Target, a SmpA/OmlA domain-containing lipoprotein from an unclassified Candidatus Omnitrophota bacterium: MIPLRRKCLLVAAAALFLSGCAKLQHLDQLLTLKDLSEEQERLHQHVKKQDDRFKALLGAVEDKTIGRYADERKILKNFGEPVYREEMAQGNQKFNRWTYRYTTRFFDSPKVYLYLDSSGHLLRWELIGGEHGTIQ

Starting binder, a nanobody: QVQLVESGGGLVQAGGSLRLSCAASGYTSSIYWMGWYRQAPGKERELVAGINAGDGSTYYADSVKGRFTISRDNAKNTVYLQMNSLKPEDTAVYYCAATEKRLVLPSYWGQGTQVTVSS

A model of the two together, with the target as the first chain:
């Protein structure tokens, strides 16, 4: 058992430590909440930027102007990275399917498939879901 | 099946014009896309221009944009490539290609027509 004098010192040190730790924890919590708020705003801006780019792609498909962007360099420059890339085959030849969609999917949220040959040319596209709901 | 026949190639001086034609026959209702590829000696075949049969949207490679125009005559099942302001680097064999509905890559190819642009 700790002697009473050692007990008093540990209790006093613990009280000072707990008081200082409580202030440091409270300040640290406020700084952590500020950092989380700033990180959440950065994520919100990133999601908004990606969703705005998808809206632009969706508009180009619906307006039949997608041909202005019909190679992979132009697609990436104007619409950003796809959510998913998949190599596919047709007979002995290969092509790529790029999937674009909103960052947060909703019931009936739209999706665009872009189909590129091995040289990066856009050959075909599909709009799935959305207000028009048309599939080729 | 579908057969594609190109015509209109030839020799032309730089700055000149040519019009290529691609007549499609057979089960042409199965085609949703037609276009032109070209292949120069020692180079890979590259897509030059294309047209979607359904919505009429068009594609042009950067190297030909503003100089070449693709068009389609539905009554004749024929696709045209109007080539203006031709350059020596446009010299190639030009191939007509067509893609069936539900497929991504061209299913049918013509035999090709030579285009030679002299300087």
């Amino acid at each position: 058992m700790i002697p009473l004098r050692r007990k008093c010192l540990l209790v006093a040190a613990a009280a000072l430590f707990l008081s200082g730790c409580a202030k440091l924890q409270h300040l640290d919590q406020l700084l952590t909440l500020k950092d989380l708020s700033e990180e959440q705003e950065r994520l919100h801006q990133h999601v908004k930027k990606q969703d705005d780019r998808f809206k632009a792609l969706l508009g180009a498909v619906e307006d039949k102007t997608i041909g202005r962007y019909a190679d992979e360099r132009k697609i990436l420059k104007n619409f950003g990275e796809p959510v998913y890339r998949e190599e596919m085959a047709q007979g002995n030849q290969k092509f790529n399917r790029w999937t674009y969609r909103y960052t947060t999917r909703f019931f009936d949220s739209p999706k665009v498939y872009l189909y590129l040959d091995s040289s990066g040319h856009l050959l075909r596209w599909e709009l799935i879901g959305g207000e028009h709901g048309t599939i080729q | 099946q579908v057969q594609l026949v190109e015509s209109g190639g030839g020799l032309v001086q730089a700055g000149g014009s040519l019009r290529l034609s691609c007549a499609a026959s057979g089960y042409t209702s199965s085609i949703y896309w037609m276009g032109w590829y070209r292949q120069a000696p020692g180079k890979e075949r590259e897509l030059v221009a294309g047209i979607n049969a359904g919505d009429g949207s068009t594609y042009y490679a950067d190297s030909v944009k503003g100089r070449f125009t693709i068009s389609r005559d539905n009554a004749k099942n024929t696709v045209y490539l109007q080539m203006n302001s031709l350059k020596p680097e446009d010299t190639a064999v030009y191939y007509c290609a067509a893609t069936e509905k539900r497929l991504v890559l061209p299913s049918y190819w013509g035999q090709g027509t030579q285009v030679t642009v002299s300087s």

The site spans target strands carrying Gln90, Phe95, Tyr115 and Arg124, a helical stretch around Ala70 and Lys74, and nearby loops. Numbering is sequential along each chain, with no antibody scheme applied. All structures and binding effects here are computed, and none is measured.

At the start, the binder's CDR3 makes backbone hydrogen bonds to target Gln90 and Arg124 and lays Val104 and Leu105 against target Phe95. CDR1 meets target Arg124, while CDR2 reaches target Lys64, Ala70 and Trp125. In the framework, Leu47 rests on target His121 and Asp62 forms a salt bridge with target Lys74. Each mutant carries replacements in the binder and is compared with the template, the best design so far.

The first mutant changes asparagine 52 to leucine in CDR2, where the asparagine has no lasting contact with the target. Predicted binding is reduced, and the mutant cannot be placed reliably on the target. No lost contact explains this, though the small polar side chain may help shape its loop.

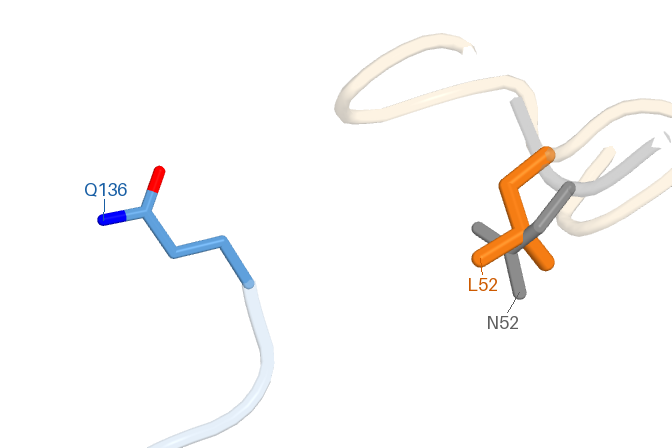
Asparagine 52 to leucine with target Gln136, showing the old side chain in gray, the new one in orange and target residues in blue. These views use one predicted model apiece and draw its polar contacts as dashes; a bond that most other predictions lack is treated as absent in the text.

Next come tyrosine 59 to asparagine in CDR2 and lysine 101 to arginine in CDR3. The tyrosine lies against target Ala70, and the lysine grazes target Arg124. The pair is predicted to be neutral, so the template stays. Asn59 only brushes target Leu122, while Arg101 makes a backbone hydrogen bond to target Arg124. A loss and a gain may cancel, or neither may matter much.

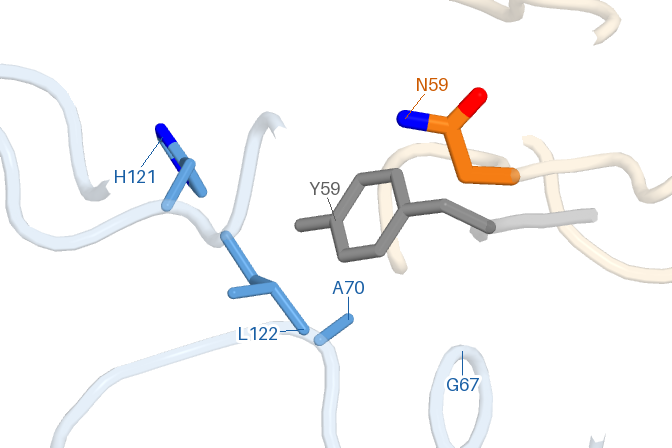
Tyrosine 59 to asparagine, with target Gly67, Ala70, His121 and Leu122.

One mutant combines serine 29 to aspartate and tyrosine 32 to arginine in CDR1 with leucine 103 to glutamate in CDR3. Ser29 has no stable contact, Tyr32 leans on target Arg124, and Leu103 touches target Gln90 and bonds through its backbone to target Arg124. The modelled interaction gets stronger, and all three replacements enter the template.

Asp29 stays out of contact, and Glu103 keeps the leucine's contacts. Arg32 still lies along target Arg124, despite their shared charge, and adds a hydrogen bond to the backbone of target Leu123. Binder Arg102 also gains a backbone bond to target Arg124. The added bonds may explain the gain, but no single replacement can be credited.

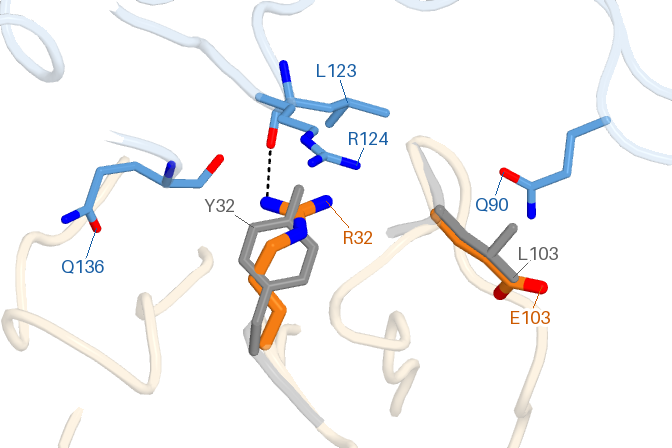
Tyrosine 32 to arginine and leucine 103 to glutamate, with target Gln90, Leu123, Arg124 and Gln136.

Glutamate 103 to leucine is then paired with leucine 105 to phenylalanine. Glu103 contacts target Gln90 and Arg124. Leu105 sits against target Gln90, Gln93 and Phe95, with a backbone hydrogen bond to that Gln90. This mutant ranks far lower and has no dependable bound position. Since the starting design accommodates Leu103, the rigid ring at 105 is the likelier cause.

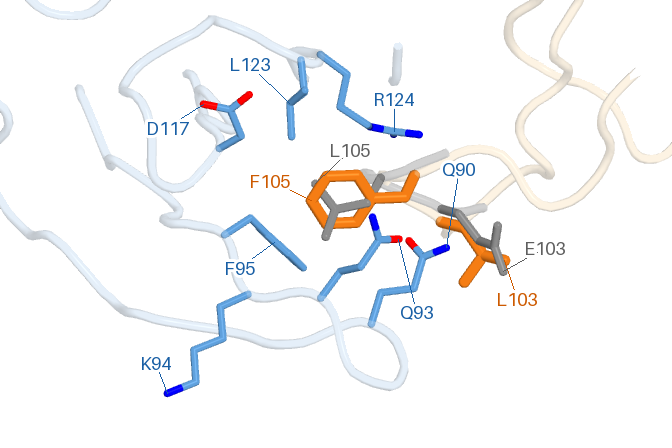
Leucine 105 to phenylalanine and glutamate 103 to leucine, with target Gln90, Gln93, Phe95 and Arg124.

Asparagine 52 to aspartate puts a charge on a CDR2 position that lacks a steady target contact. The replacement is predicted to be deleterious. Asp52 makes no firm contact either. Binder Glu103 gains a hydrogen bond to target Gln90 and binder Val104 reaches target Leu123, but binder Arg102 loses its bond to target Arg124. With both leucine and aspartate falling short, the asparagine may have a structural role.

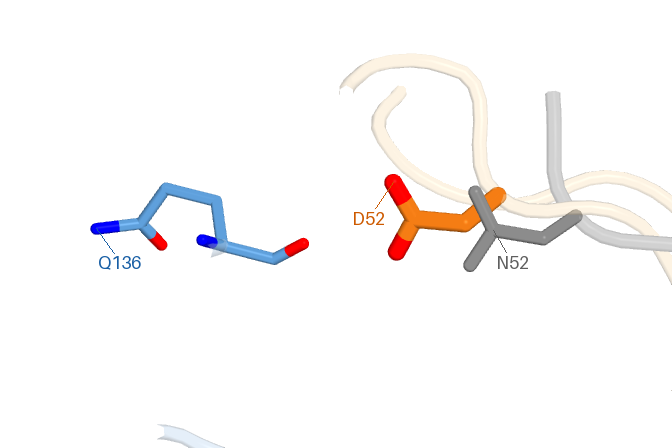
Asparagine 52 to aspartate, with target Gln136.

Also in CDR2, aspartate 55 to leucine replaces a residue that rests against target Lys64. Predicted binding is sharply reduced, and no trustworthy complex emerges. Leucine is similar in size but uncharged, so it may forfeit an attraction to the lysine or disturb the loop's turn.

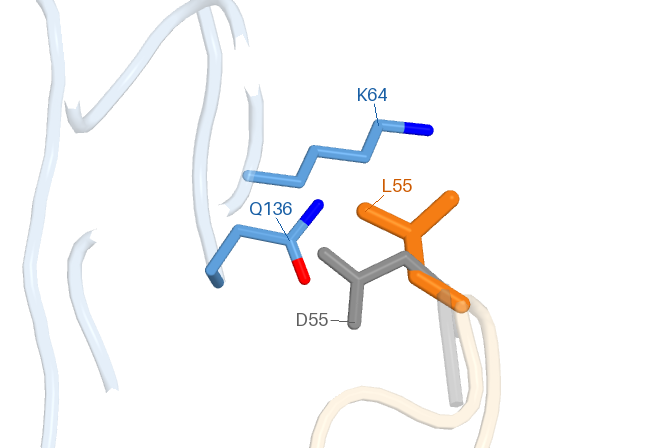
Aspartate 55 to leucine, overlaid on the template's pose, with target Lys64 and Gln136.

Asparagine 52 to aspartate is now joined with leucine 105 to phenylalanine. Asn52 has no regular partner, whereas Leu105 meets target Gln90, Gln93 and Phe95. The result is a much poorer predicted binder, with an uncertain placement. Asp52 alone costs less, which suggests that the phenylalanine adds a penalty, perhaps through crowding.

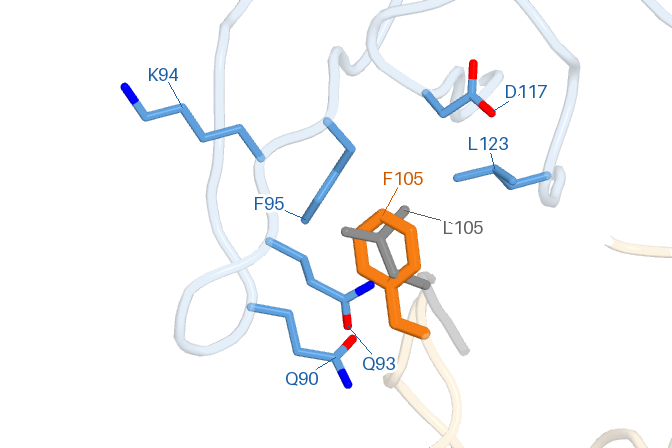
Leucine 105 to phenylalanine, with target Gln90, Gln93, Lys94 and Phe95.

The next mutant has serine 57 to arginine in CDR2 and leucine 105 to tyrosine. Ser57 lightly touches target Lys64 and Trp125, and Leu105 holds its place beside target Gln90 and Phe95. The modelled interaction gets much weaker, and the binder's position is unresolved. Arginine would bring positive charge near the target lysine, and tyrosine may be too large for the leucine's space. Either could be responsible.

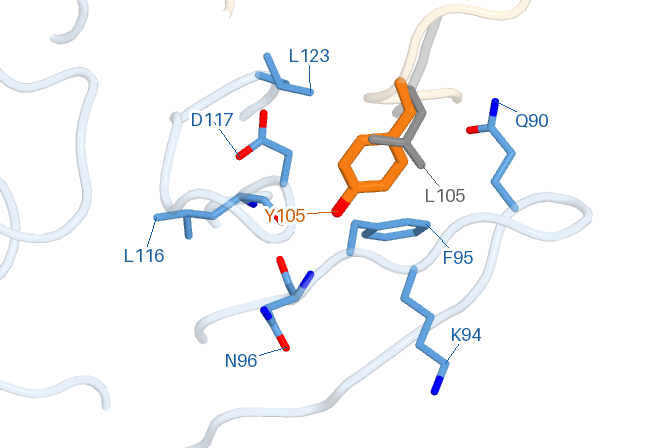
Leucine 105 to tyrosine, overlaid on the template's pose, with target Gln90, Phe95, Asp117 and Leu123.

Asparagine 52 to valine, threonine 58 to arginine and valine 104 to methionine arrive together. Asn52 makes no lasting contact, and Thr58 in CDR2 skims target Gly67. Val104 nestles against target Phe95 and Tyr115 and bonds through its backbone to target Gln90. The set is predicted to be strongly deleterious, with no reliable docking. Methionine may overfill the valine's place, but the CDR2 replacements could equally account for the loss.

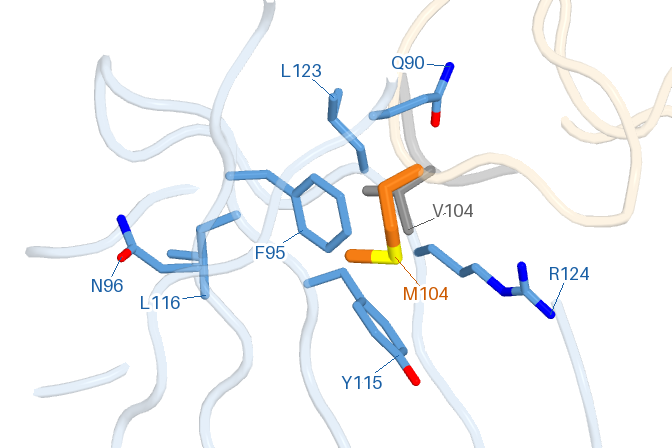
Valine 104 to methionine, overlaid on the template's pose, with target Gln90, Phe95, Tyr115 and Leu123.

In CDR3, arginine 102 to tyrosine alters a residue whose contact is a backbone hydrogen bond to target Arg124. Predicted binding is improved, and this mutant becomes the template. Tyr102 keeps the same bond, so the contacts do not explain the gain. Removing a positive charge near the target arginine may help.

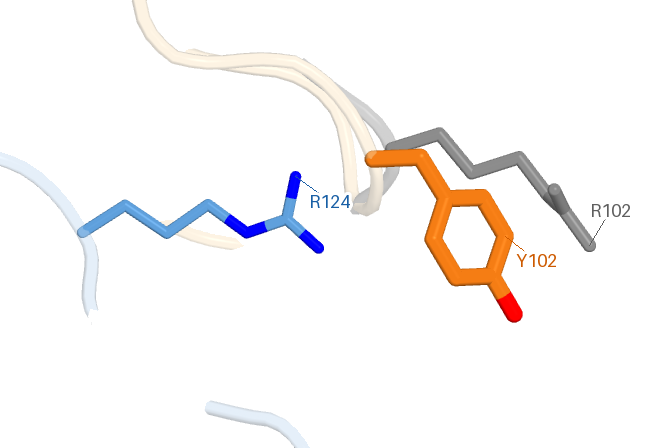
Arginine 102 to tyrosine, with target Arg124.

Leucine 105 to phenylalanine is next combined with serine 107 to tyrosine, also in CDR3. In this template Leu105 touches target Asp117 as well as Gln90, Gln93 and Phe95, and Ser107 just reaches target Gln90. The mutant ranks far lower and cannot be positioned with confidence. Either ring could crowd the loop where it meets the target glutamine.

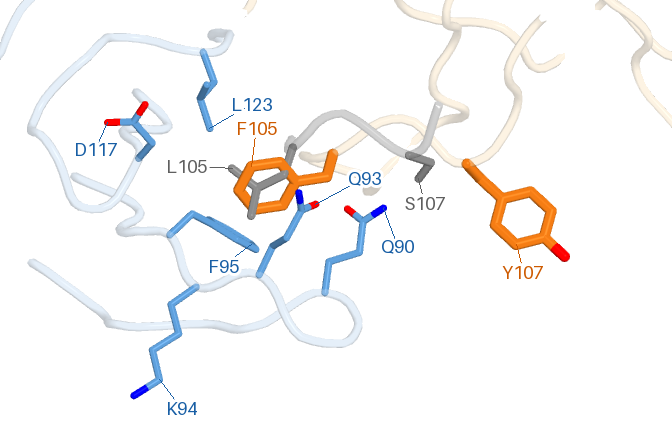
Leucine 105 to phenylalanine and serine 107 to tyrosine, with target Gln90, Gln93, Phe95 and Asp117.

Glycine 54 to aspartate adds a side chain at a CDR2 position with no persistent target contact. The modelled interaction gets weaker. Asp54 finds no partner, although binder Glu103 recovers a backbone bond to target Arg124 that this template lacks. The contacts leave the loss unexplained, but the turn may need glycine's flexibility.

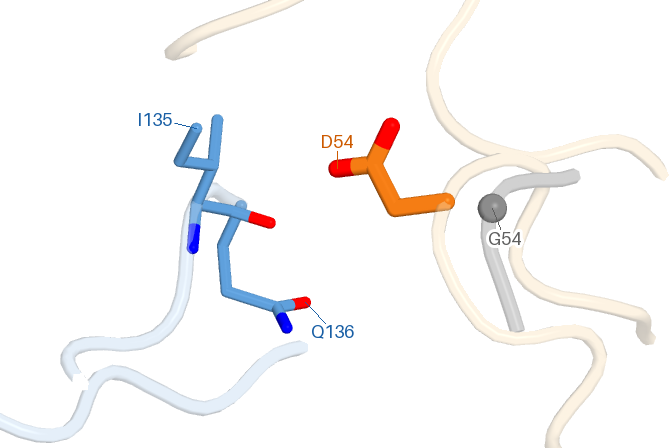
Glycine 54 to aspartate, with target Ile135 and Gln136.

Another mutant carries arginine 32 to lysine, tyrosine 102 to threonine and leucine 105 to phenylalanine. Arg32 bonds to the backbone of target Leu123 and touches target Arg124 and Gln136. Tyr102 makes its backbone bond to target Arg124, and Leu105 lies by target Gln90 and Phe95. Predicted binding is greatly reduced, and the complex is poorly defined. Lysine may not reproduce the arginine's hydrogen bond, though Phe105, shared with earlier large losses, could be enough.

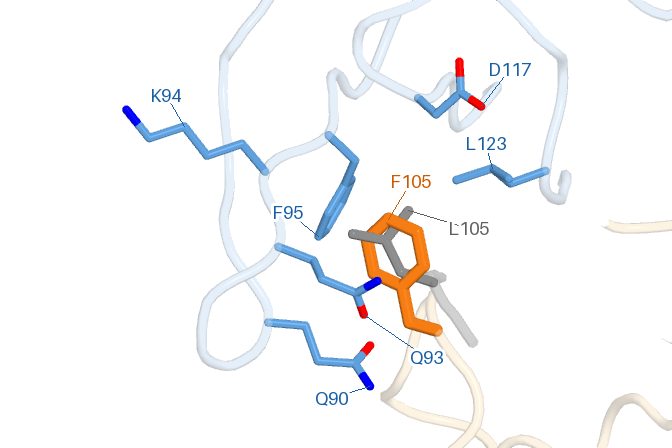
Leucine 105 to phenylalanine, with target Gln90, Phe95, Asp117 and Leu123.

Arginine 32 to tyrosine is then tried with glutamate 103 to glycine. The arginine contacts target Leu123, Arg124 and Gln136, and the glutamate lies against target Gln90. This is a much poorer predicted binder. Tyr32 retains only the contact with target Arg124. Gly103 bonds through its backbone to that residue but no longer rests on target Gln90, and binder Tyr102 loses its backbone bond. The missing contacts and a looser CDR3 may both contribute.

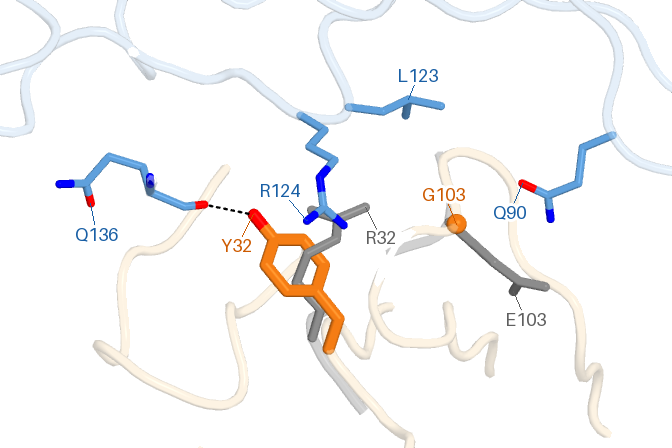
Arginine 32 to tyrosine and glutamate 103 to glycine, with target Gln90, Leu123, Arg124 and Gln136.

Serine 107 to phenylalanine changes a residue in slight contact with target Gln90. The replacement is predicted to be strongly deleterious, leaving no credible bound arrangement. A ring here appears to obstruct the interface or distort CDR3, so Tyr107 may have contributed to the earlier loss alongside Phe105.

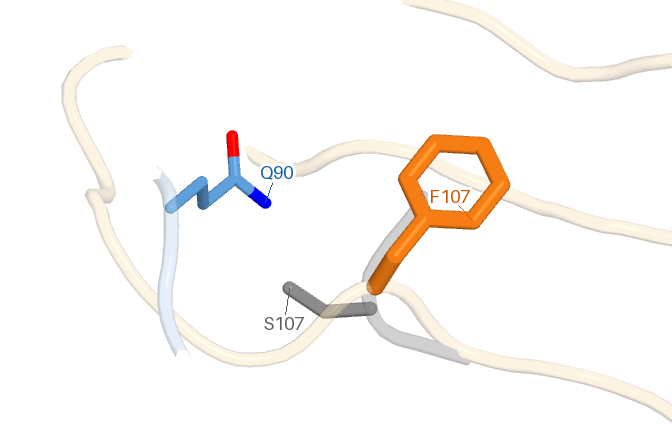
Serine 107 to phenylalanine, overlaid on the template's pose, with target Gln90.

Within CDR3, threonine 99 to isoleucine accompanies tyrosine 102 to alanine. Thr99 has no steady partner, and Tyr102 bonds through its backbone to target Arg124. The mutant ranks higher, and both replacements pass into the template.

Ile99 now presses against target Leu123, as does binder Trp33, and Ala102 preserves the backbone bond. Binder Tyr59 gains a hydrogen bond to target His121, and binder Lys101 a backbone bond to target Arg124. Better hydrophobic cover of the target leucine is a plausible cause, although the replacements are not tested separately.

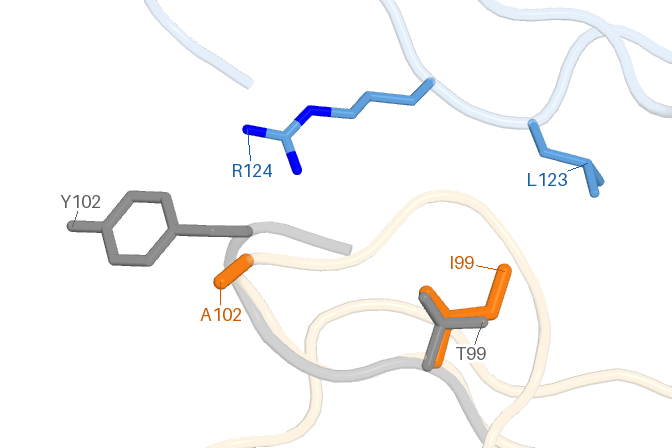
Tyrosine 102 to alanine and threonine 99 to isoleucine, with target Leu123 and Arg124.

Arginine 32 to glutamate comes with aspartate 55 to leucine and leucine 105 to tyrosine. Arg32 contacts target Leu123 and Arg124, Asp55 meets target Lys64, and Leu105 touches target Gln90, Gln93, Phe95 and Asp117. The modelled interaction gets far weaker, with no settled placement. Glutamate complements the target arginine's charge but cannot donate the hydrogen bond to the target backbone. Its effect is unclear, since Leu55 and Tyr105 each figure in earlier large losses.

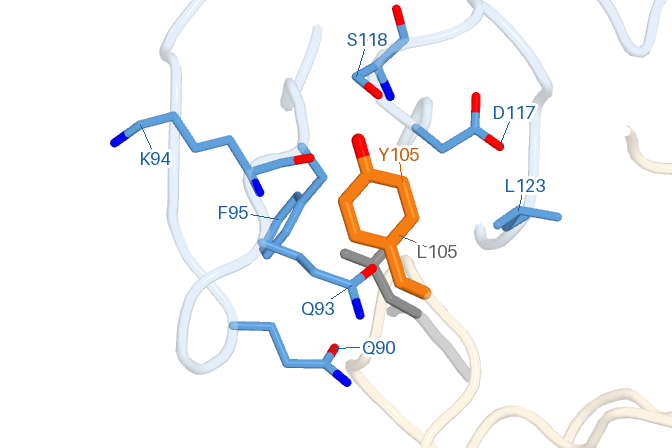
Leucine 105 to tyrosine, overlaid on the template's pose, with target Gln90, Gln93, Phe95 and Asp117.

The best design carries Asp29, Arg32, Ile99, Ala102 and Glu103. It is a far better predicted binder than the start, with moderate confidence in its modelled interface.

Its sequence: QVQLVESGGGLVQAGGSLRLSCAASGYTDSIRWMGWYRQAPGKERELVAGINAGDGSTYYADSVKGRFTISRDNAKNTVYLQMNSLKPEDTAVYYCAAIEKAEVLPSYWGQGTQVTVSS

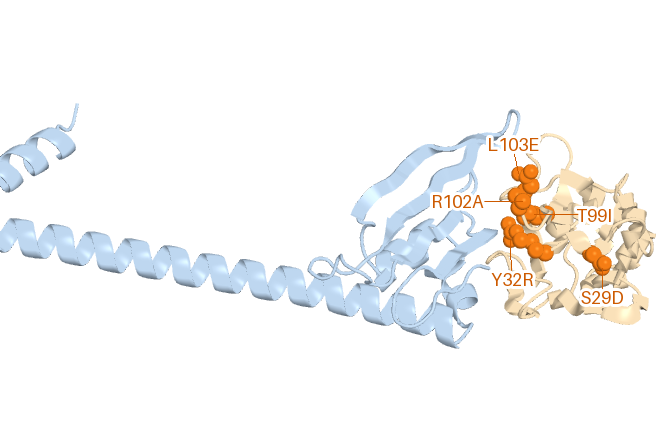
The whole final complex, with the target in pale blue, the binder in pale orange and side chains that differ from the start as orange spheres.

The predictions favor a binder whose CDR3 backbone bonds to target Arg124 through positions 101 to 103, and to target Gln90 through 104 and 105. Position 102 keeps its bond with very different side chains, and the better designs have an uncharged one. Compact aliphatic Val104 and Leu105 suit the patch around target Phe95, with Glu103 resting on target Gln90. Around target Leu123, the favored combination is hydrophobic cover from Ile99 and Trp33 plus a hydrogen bond from Arg32. Elsewhere, the best design keeps Asp55 by target Lys64, Tyr59 and Leu47 on target His121, and Asp62 paired with target Arg73 and Lys74.

The predictions disfavor aromatic rings at 107 and probably at 105, although 105 is never changed alone, as well as leucine in place of Asp55. They also favor keeping Asn52 and Gly54, whose replacement reduces predicted binding even though neither holds a steady contact with the target.